# Side chains at the interface of a RimM minibinder

The starting design is a 67-residue minibinder that rests two helices against ribosome maturation factor RimM from Bacteroidota. Every structure and binding outcome described here is a computed prediction, and none comes from an experiment.

Target sequence: MDKALCYKIGYVAKTHGLKGEVTLVITEAINLEEIKSVFIEIGNNLVPYFIEYFSDRQDKVFIKFEEVNTPEQASLLKGASIFLNKSERPKLARGEFYDDEIKGFTVTDKSAGVLGTVTEVIQAGASRLIQLDHDGKEILIPVNGPFITSINKSSKKIAVDLPEGFLEI

Starting binder sequence: GRPMSPRKFEVMQRLFREVIDDAVRNGGILSEWEVYALRYLEALLTLYEPEDAERFRAWAAEYAAAQ

Structure prediction before any mutation:
């Protein structure tokens, strides 16, 4: 499976028990009850593993994968990153987005025109800022507030209406 | 932290002055836009080197007190 079509949801932390179970650390909001398989990164490949059963406790998930039946087999997964296909990601409310979803979107300002493409979303205290490169200079645009006027996920475009002088910050 | 260039410092000062001057004209009341502008400035300060952020905050406090 191509990594570009997937997103990371966590990693295998350690082995558990004698039947080949593992513990996972999940770093994304996902519903395991709706998921039949995950991709586990083995070497440079994403390999599908089917979920036999799981048990959820606070910040850890205890999981048994099909065909992983011994502690020795489970130990081969330790430390491996776990992925899902982006097509299976929970839908967000209208106007919301995942930070990695908008990387590469074209940002256009009402007055200044095309500014560039999103390189990253940065956490700054309680705020999220969209980072882009405009003519070799960094521009940071708040996600929260009145500056973003629209986000079009299909066309991969973000429209903004920035105050005068904002591009110089 | 990121270094704050003299140009960025000046532009951030201009934004802060615009907000404060307008609030003073409006009886000390901030508009919704002005609240977001101040929050944006505070967010930016968390990204810059502490010395630069402190220098900006000191200037801003002095400017506001003089109004």
């Amino acid at each position: 499976m191509d990594k570009a079509l997937c997103y990371k949801i966590g990693y295998v932390a350690k082995t558990h028990g004698l039947k080949g179970e593992v513990t996972l650390v999940i770093t994304e909001a996902i519903n395991l009850e709706e998921i039949k398989s995950v991709f586990i990164e083995i070497g440079n490949n994403l390999v599908p593993y089917f979920i036999e059963y799981f048990s959820d406790r606070q910040d850890k998930v205890f999981i048994k994968f099909e065909e992983v039946n011994t502690p020795e087999q489970a130990s081969l997964l330790k430390g491996a990153s776990i992925f899902l296909n982006k097509s299976e990601r929970p839908k967000l409310a209208r106007g919301e987005f995942y930070d990695d979803e908008i990387k590469g979107f074209t940002v256009t300002d009402k007055s200044a025109g095309v500014l560039g493409t999103v390189t990253e979303v940065i956490q700054a205290g309680a705020s999220r800022l969209i980072q882009l490169d405009h003519d070799g200079k960094e521009i940071l645009i708040p996600v929260n507030g009145p500056f973003i006027t629209s986000i079009n996920k299909s066309s991969k475009k973000i429209a903004v209406d920035l105050p005068e002088g904002f591009l110089e910050i | 932290g990121r270094p704050m260039s003299p140009r960025k410092f000046e532009v951030m000062q201009r934004l802060f002055r615009e907000v404060i001057d307008d609030a003073v004209r409006n009886g000390g009341i901030l508009s919704e836009w002005e609240v977001y502008a101040l929050r944006y400035l505070e967010a930016l300060l968390t990204l810059y080197e502490p010395e630069d952020a402190e220098r900006f905050r000191a200037w801003a406090a002095e400017y506001a007190a003089a109004q």

In the binder's first helix, K8, V11 and L15 gather around target I169, while R7 and R14 form salt bridges with target E168. In the second helix, W33 meets target P163, Y36 covers target G145 and P146, and L44 and L47 touch target L140 and A124, respectively. Binder Y40 lies among target L129, P142, F166 and I169 and hydrogen-bonds to the backbone of target L140. From a loop, binder R2 pairs with target E138.

Each round changes the best binder so far, called the baseline, and is judged against it.

## Round 1: R14L and Y40E

Put simply, R14L with Y40E is predicted to make this binder stick far less tightly. The variant cannot be placed reliably on the target. Leucine cannot keep the salt bridge to target E168, and glutamate puts a charge where tyrosine lay among hydrophobic side chains. Either could hurt, and neither is kept.

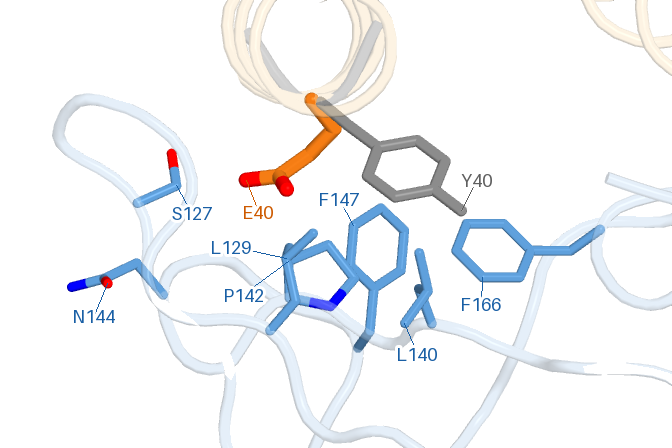
Y40E, overlaid on the earlier design's pose near target S127, L129, L140, P142, N144, F147 and F166, with the old side chain gray, the new one orange and target residues blue. These views use one predicted model apiece and draw its polar contacts as dashes; only those that persist from model to model count as bonds in the text.

## Round 2: Y36N

The Y36N mutant is expected to bind about as well as the baseline. Asparagine still lies against target G145 and P146, suggesting that this loop does not require an aromatic partner. Binder K8 loses its hydrogen bond to the backbone of target I169 at no evident cost. The baseline keeps Y36.

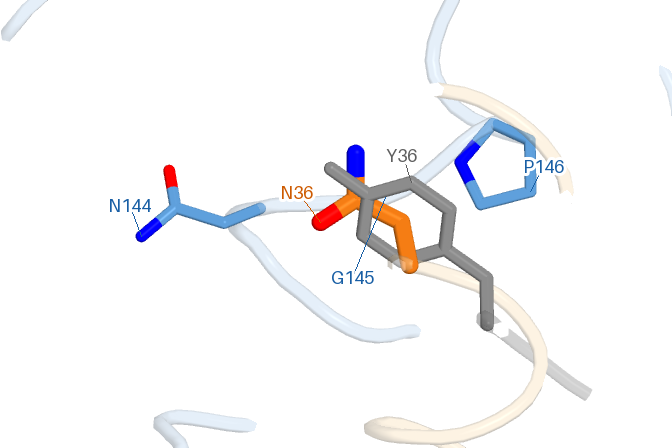
Y36N beside target N144, G145 and P146.

## Round 3: L15F

The computed verdict on L15F is improved binding. Leucine reaches only target I169, whereas phenylalanine also meets G165 and F166. The larger ring probably covers more of this mostly nonpolar surface, shielding it from water. F15 joins the baseline.

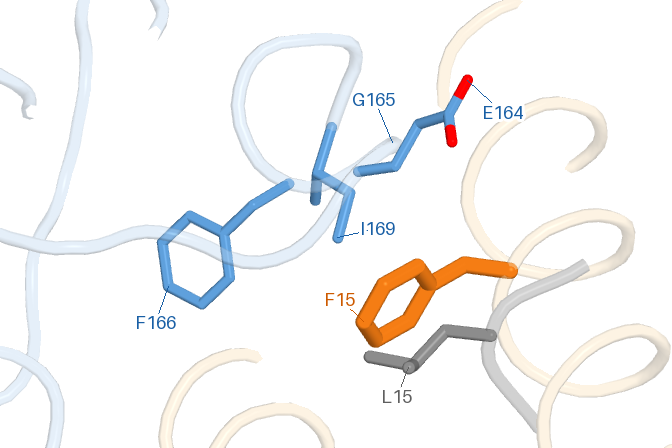
L15F with target E164, G165, F166 and I169.

## Round 4: V11M

Under V11M, predicted binding is essentially unaffected. Valine touches target E168 and I169, but methionine retains only E168. Meanwhile, binder M12 comes against I169, which may offset the loss. V11 stays.

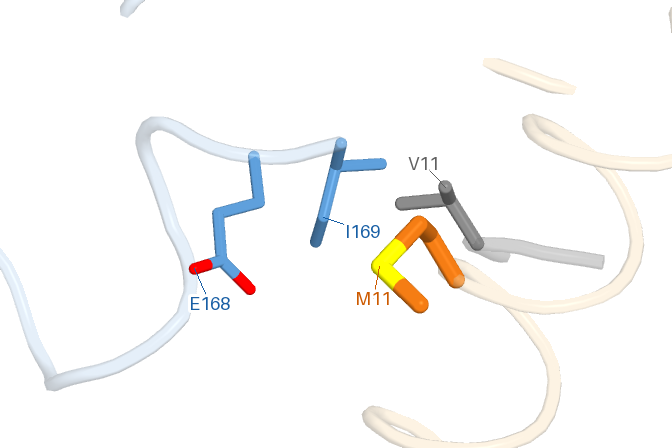
V11M next to target E168 and I169.

## Round 5: Y36F

Put simply, Y36F is predicted to leave the binder sticking much as before. Phenylalanine keeps target G145 and P146 but gives up the contact that tyrosine makes with F147 in this baseline, and binder F15 loses touch with target F166. The tyrosine hydroxyl seems to contribute little. The change is not adopted.

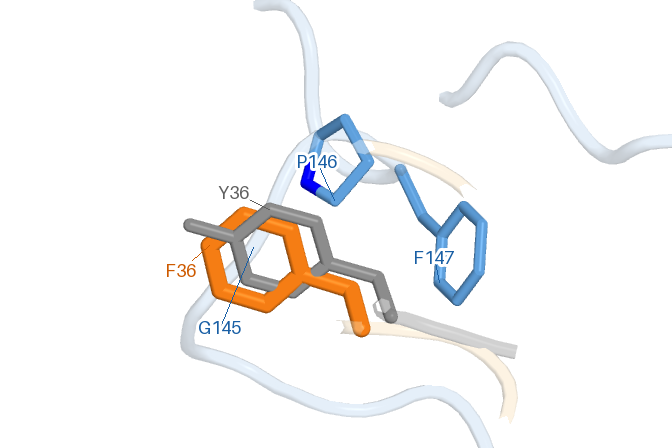
Y36F against target G145, P146 and F147.

## Round 6: A37M

The A37M mutant is expected to bind more avidly than the baseline. Alanine only grazes target F147, while methionine settles against both F147 and F166. Binder Y40 also gains a packing contact with target L140. A long, flexible, nonpolar side chain suits aromatic neighbours and plausibly fills space that alanine leaves empty. M37 is carried forward with F15.

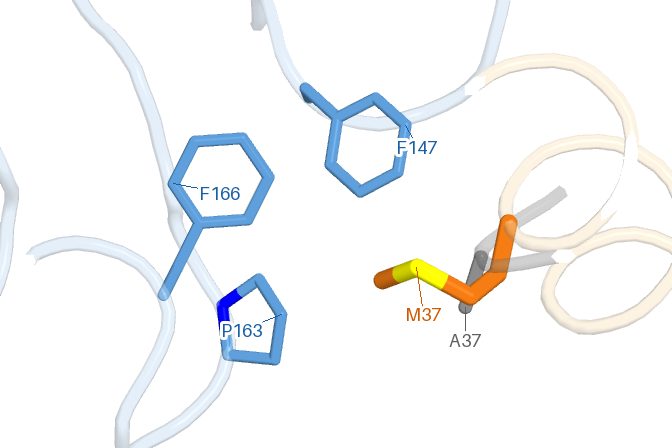
A37M among target F147, P163 and F166.

## Round 7: R2H and Y40M

The predicted verdict on R2H with Y40M is greatly reduced binding. No dependable bound arrangement emerges. Histidine, shorter than arginine and mostly neutral, is a poorer partner for target E138. Methionine lacks both the tyrosine ring and the hydroxyl available to the backbone of target L140. Their shares of the loss cannot be separated, and both are dropped.

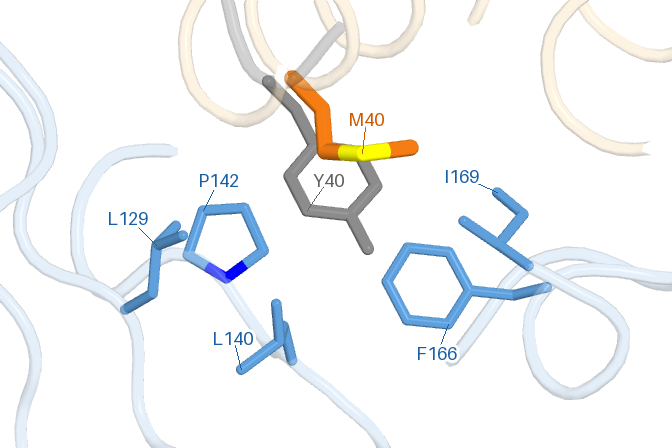
Y40M with target L129, L140, P142, F166 and I169.

## Round 8: A43W

Under A43W, modelled binding is far worse. Alanine sits just within reach of target A124, S127 and L129, and with tryptophan the binder has no clear placement. The likely cause is crowding: a light contact does not always mean there is room for a large ring. A43 remains.

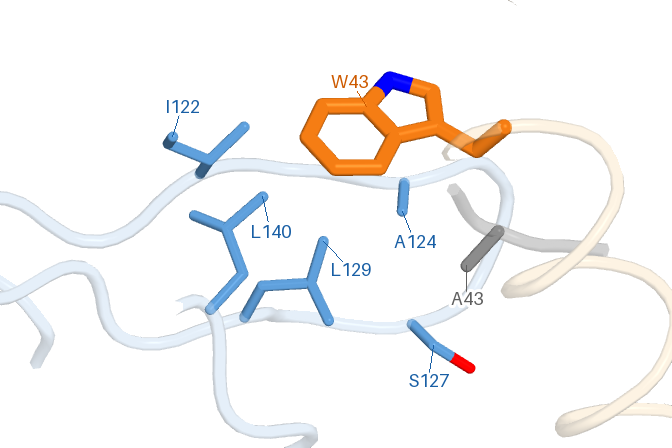
A43W near target I122, A124, S127, L129 and L140.

## Round 9: K8F

Put simply, K8F makes the binder's predicted grip much weaker. Lysine lies along target I169 and hydrogen-bonds to its backbone, whereas the variant's position on the target is uncertain. Phenylalanine cannot donate that bond, but round 2 loses it harmlessly, so the bond alone is an incomplete explanation. The rigid ring may also fit poorly. K8 is retained.

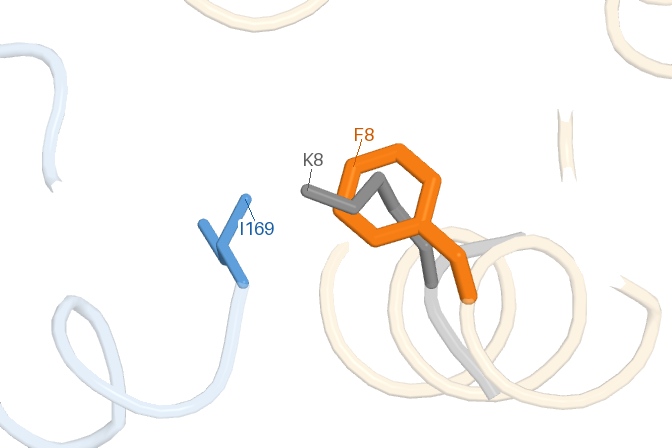
K8F beside target I169.

## Round 10: M37I

The M37I mutant is predicted to bind less avidly than the baseline. Isoleucine holds on to target F147 but misses F166, and binder F15 loses a contact with target P163. Binder W33 and Y36 both pick up target F147 without making up the difference. A shorter, branched side chain apparently lacks the reach this site favors, so M37 stays.

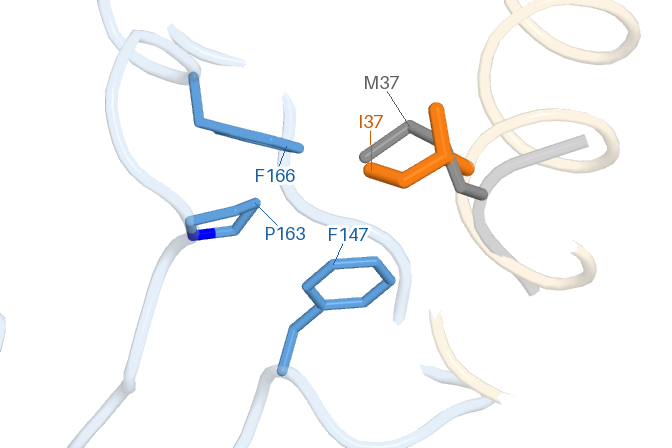
M37I with target F147, P163 and F166.

## Round 11: D22E and M37A

The computed verdict on D22E with M37A is reduced binding. Neither acidic residue at binder position 22 engages the target consistently. Alanine at 37 gives up target F166 and only brushes F147, while its neighbours shift as in round 10. Because this reverses the gain isolated in round 6, M37A is the likelier cause. Neither change is kept.

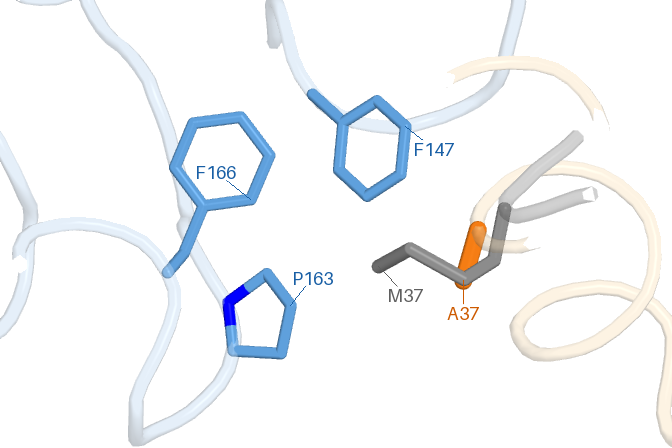
M37A facing target F147, P163 and F166.

## Round 12: Y40W

Under Y40W, binding is predicted to be much worse. Tryptophan still meets target P142, F166 and I169, but loses L129 and L140, including the backbone hydrogen bond. Elsewhere, binder V11 and R14 part from target E168, and binder W33 from target P163.

New contacts, from binder R14 to the backbone of target E164 and from binder A43 to target A124, do not compensate. The site seems to favor tyrosine's particular shape and hydroxyl over aromatic bulk. Y40 stays.

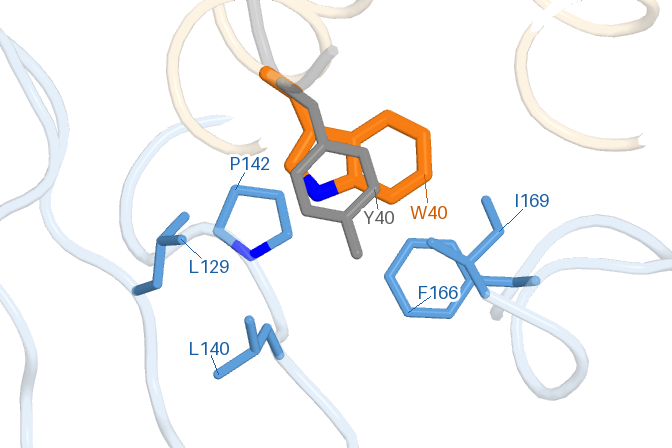
Y40W amid target L129, L140, P142, F166 and I169.

## Round 13: W33M and A43W

Put simply, W33M with A43W is expected to make the binder stick far less tightly. The modelled complex is too uncertain to read new contacts from. W33M removes a broad ring from target P146 and P163, but A43W alone produces a large loss in round 8, so little can be inferred about methionine at 33. The baseline stands.

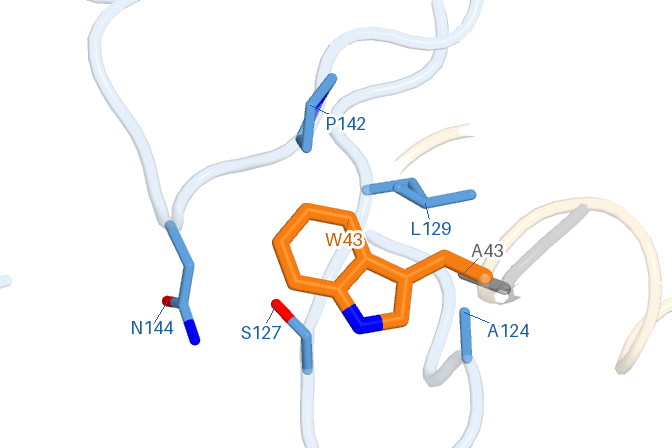
A43W with target A124, S127, L129, P142 and N144.

## Round 14: R14Y

The R14Y mutant is predicted to bind much as the baseline does. The salt bridge to target E168 disappears, and tyrosine finds no lasting partner. That bridge seems to be worth little, as is common when water competes for the charges. With nothing gained, R14 remains.

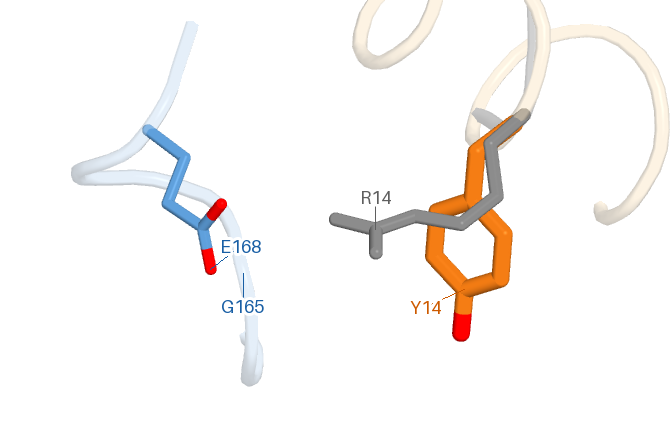
R14Y near target G165 and E168.

## Round 15: W33Q and Y36I

The modelled verdict on W33Q with Y36I is sharply reduced binding. Glutamine at 33 loses target P163, and isoleucine at 36 loses target N144 and G145, leaving both on P146 alone. Removing both rings probably uncovers too much of these loops. The earlier tolerance at 36 points toward W33Q, but isoleucine is never tested there alone. Both changes are set aside.

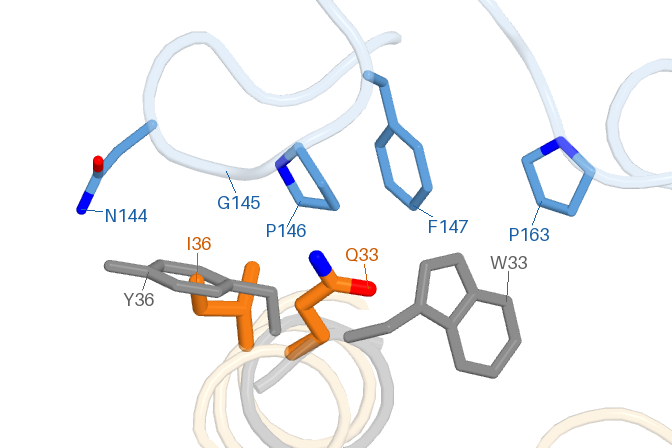
Y36I and W33Q over target N144, G145, P146, F147 and P163.

## Round 16: V11A and E18I

Under V11A with E18I, predicted binding is better. Alanine at 11 keeps target I169 and lets go of E168. Glutamate at 18 has no stable contact, while isoleucine rests against target E164, perhaps adding packing and easing repulsion between acidic groups.

Binder W33 also gains target F147 and D161, and binder M37 gains target P163, although binder Y40 loses target I169. Neither change can be credited alone, and both enter the baseline.

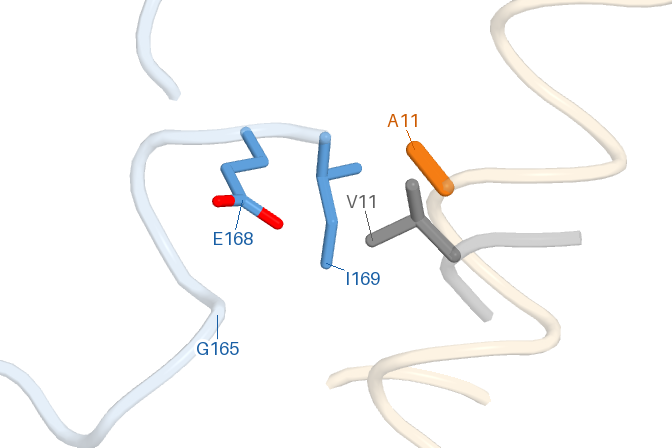
V11A beside target G165, E168 and I169.

## Round 17: R7H

Put simply, R7H is expected to leave the binder sticking about as tightly as before. In this baseline, arginine sits near target K137, another positive charge, while histidine only skims target E168. Any relief from repulsion seems too small to matter, and R7 is kept.

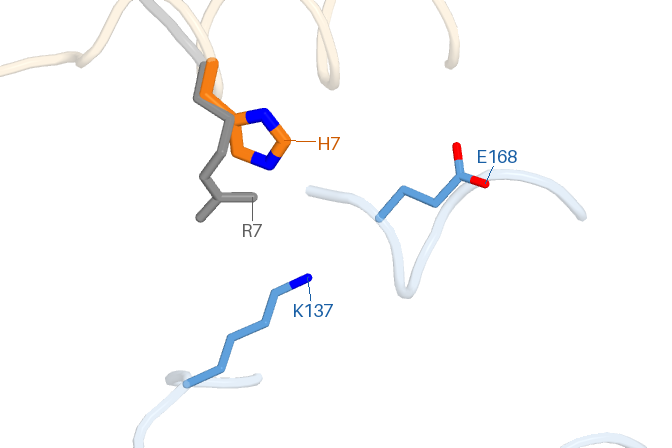
R7H with target K137 and E168.

## Round 18: M37V and A43E

The mutant carrying M37V and A43E is predicted to bind far less avidly than the baseline. Valine retains target F147 but loses P163. Glutamate hydrogen-bonds to target S127, where alanine lightly touches A124 and S127. Binder F15 gains target E164, but binder A11 loses target I169, and binder W33 loses target F147 and D161.

Shorter reach at 37 and a larger, charged group at 43 could each outweigh the new hydrogen bond. Neither change is carried forward.

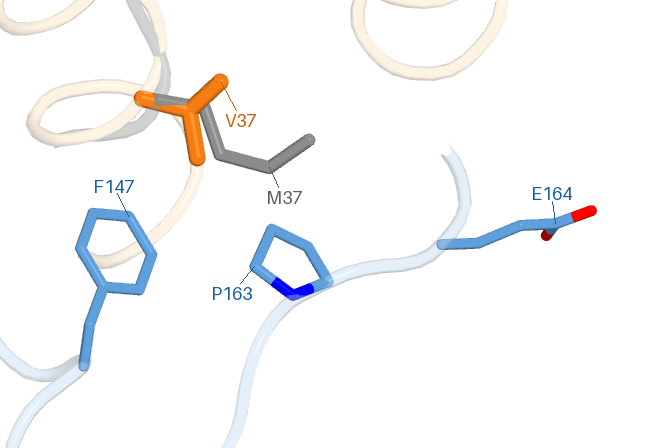
M37V near target F147, P163 and E164.

## The resulting design

The best design overall is the baseline from round 16, which carries V11A, L15F, E18I and A37M. It is predicted to bind far better than the starting design, and its interface is modelled with confidence.

Final binder sequence: GRPMSPRKFEAMQRFFRIVIDDAVRNGGILSEWEVYMLRYLEALLTLYEPEDAERFRAWAAEYAAAQ

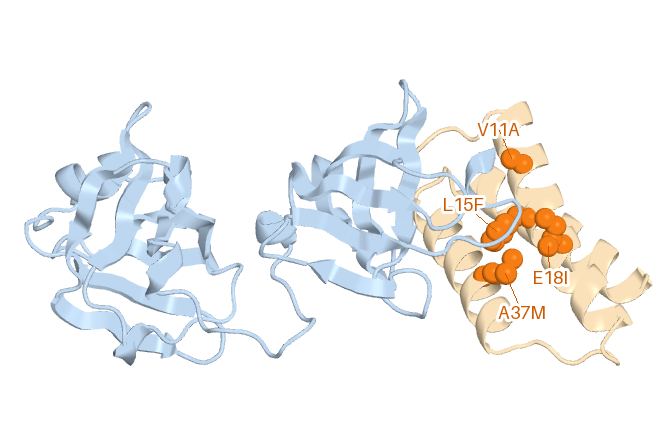
The whole final complex, with the target pale blue, the binder pale orange and side chains that differ from the start as orange spheres.

## What this target wants from a binder

The predictions favor well-fitted hydrophobic coverage of the target surface around L140, P142, F147, P163, F166 and I169. Binder position 40 does best as tyrosine, which combines ring packing with a hydrogen bond to the backbone of target L140. Position 15 prefers phenylalanine to leucine, and position 37 prefers long, flexible methionine to alanine or branched isoleucine.

Around this core, the predictions support lysine at binder position 8, a small residue at 43, and alanine at 11 together with isoleucine at 18. Tryptophan at 33 looks worth keeping, though it is only ever changed alongside another residue. There is more freedom at 36, which accepts asparagine or phenylalanine, and at 7 and 14, where either arginine can be replaced with little predicted effect.

The changes to avoid are replacing binder Y40, shortening M37, placing a bulky ring at 8 or 43, and removing the rings at 33 and 36 together. In these models, a larger side chain helps where it reaches nearby nonpolar surface without disturbing the contacts around it.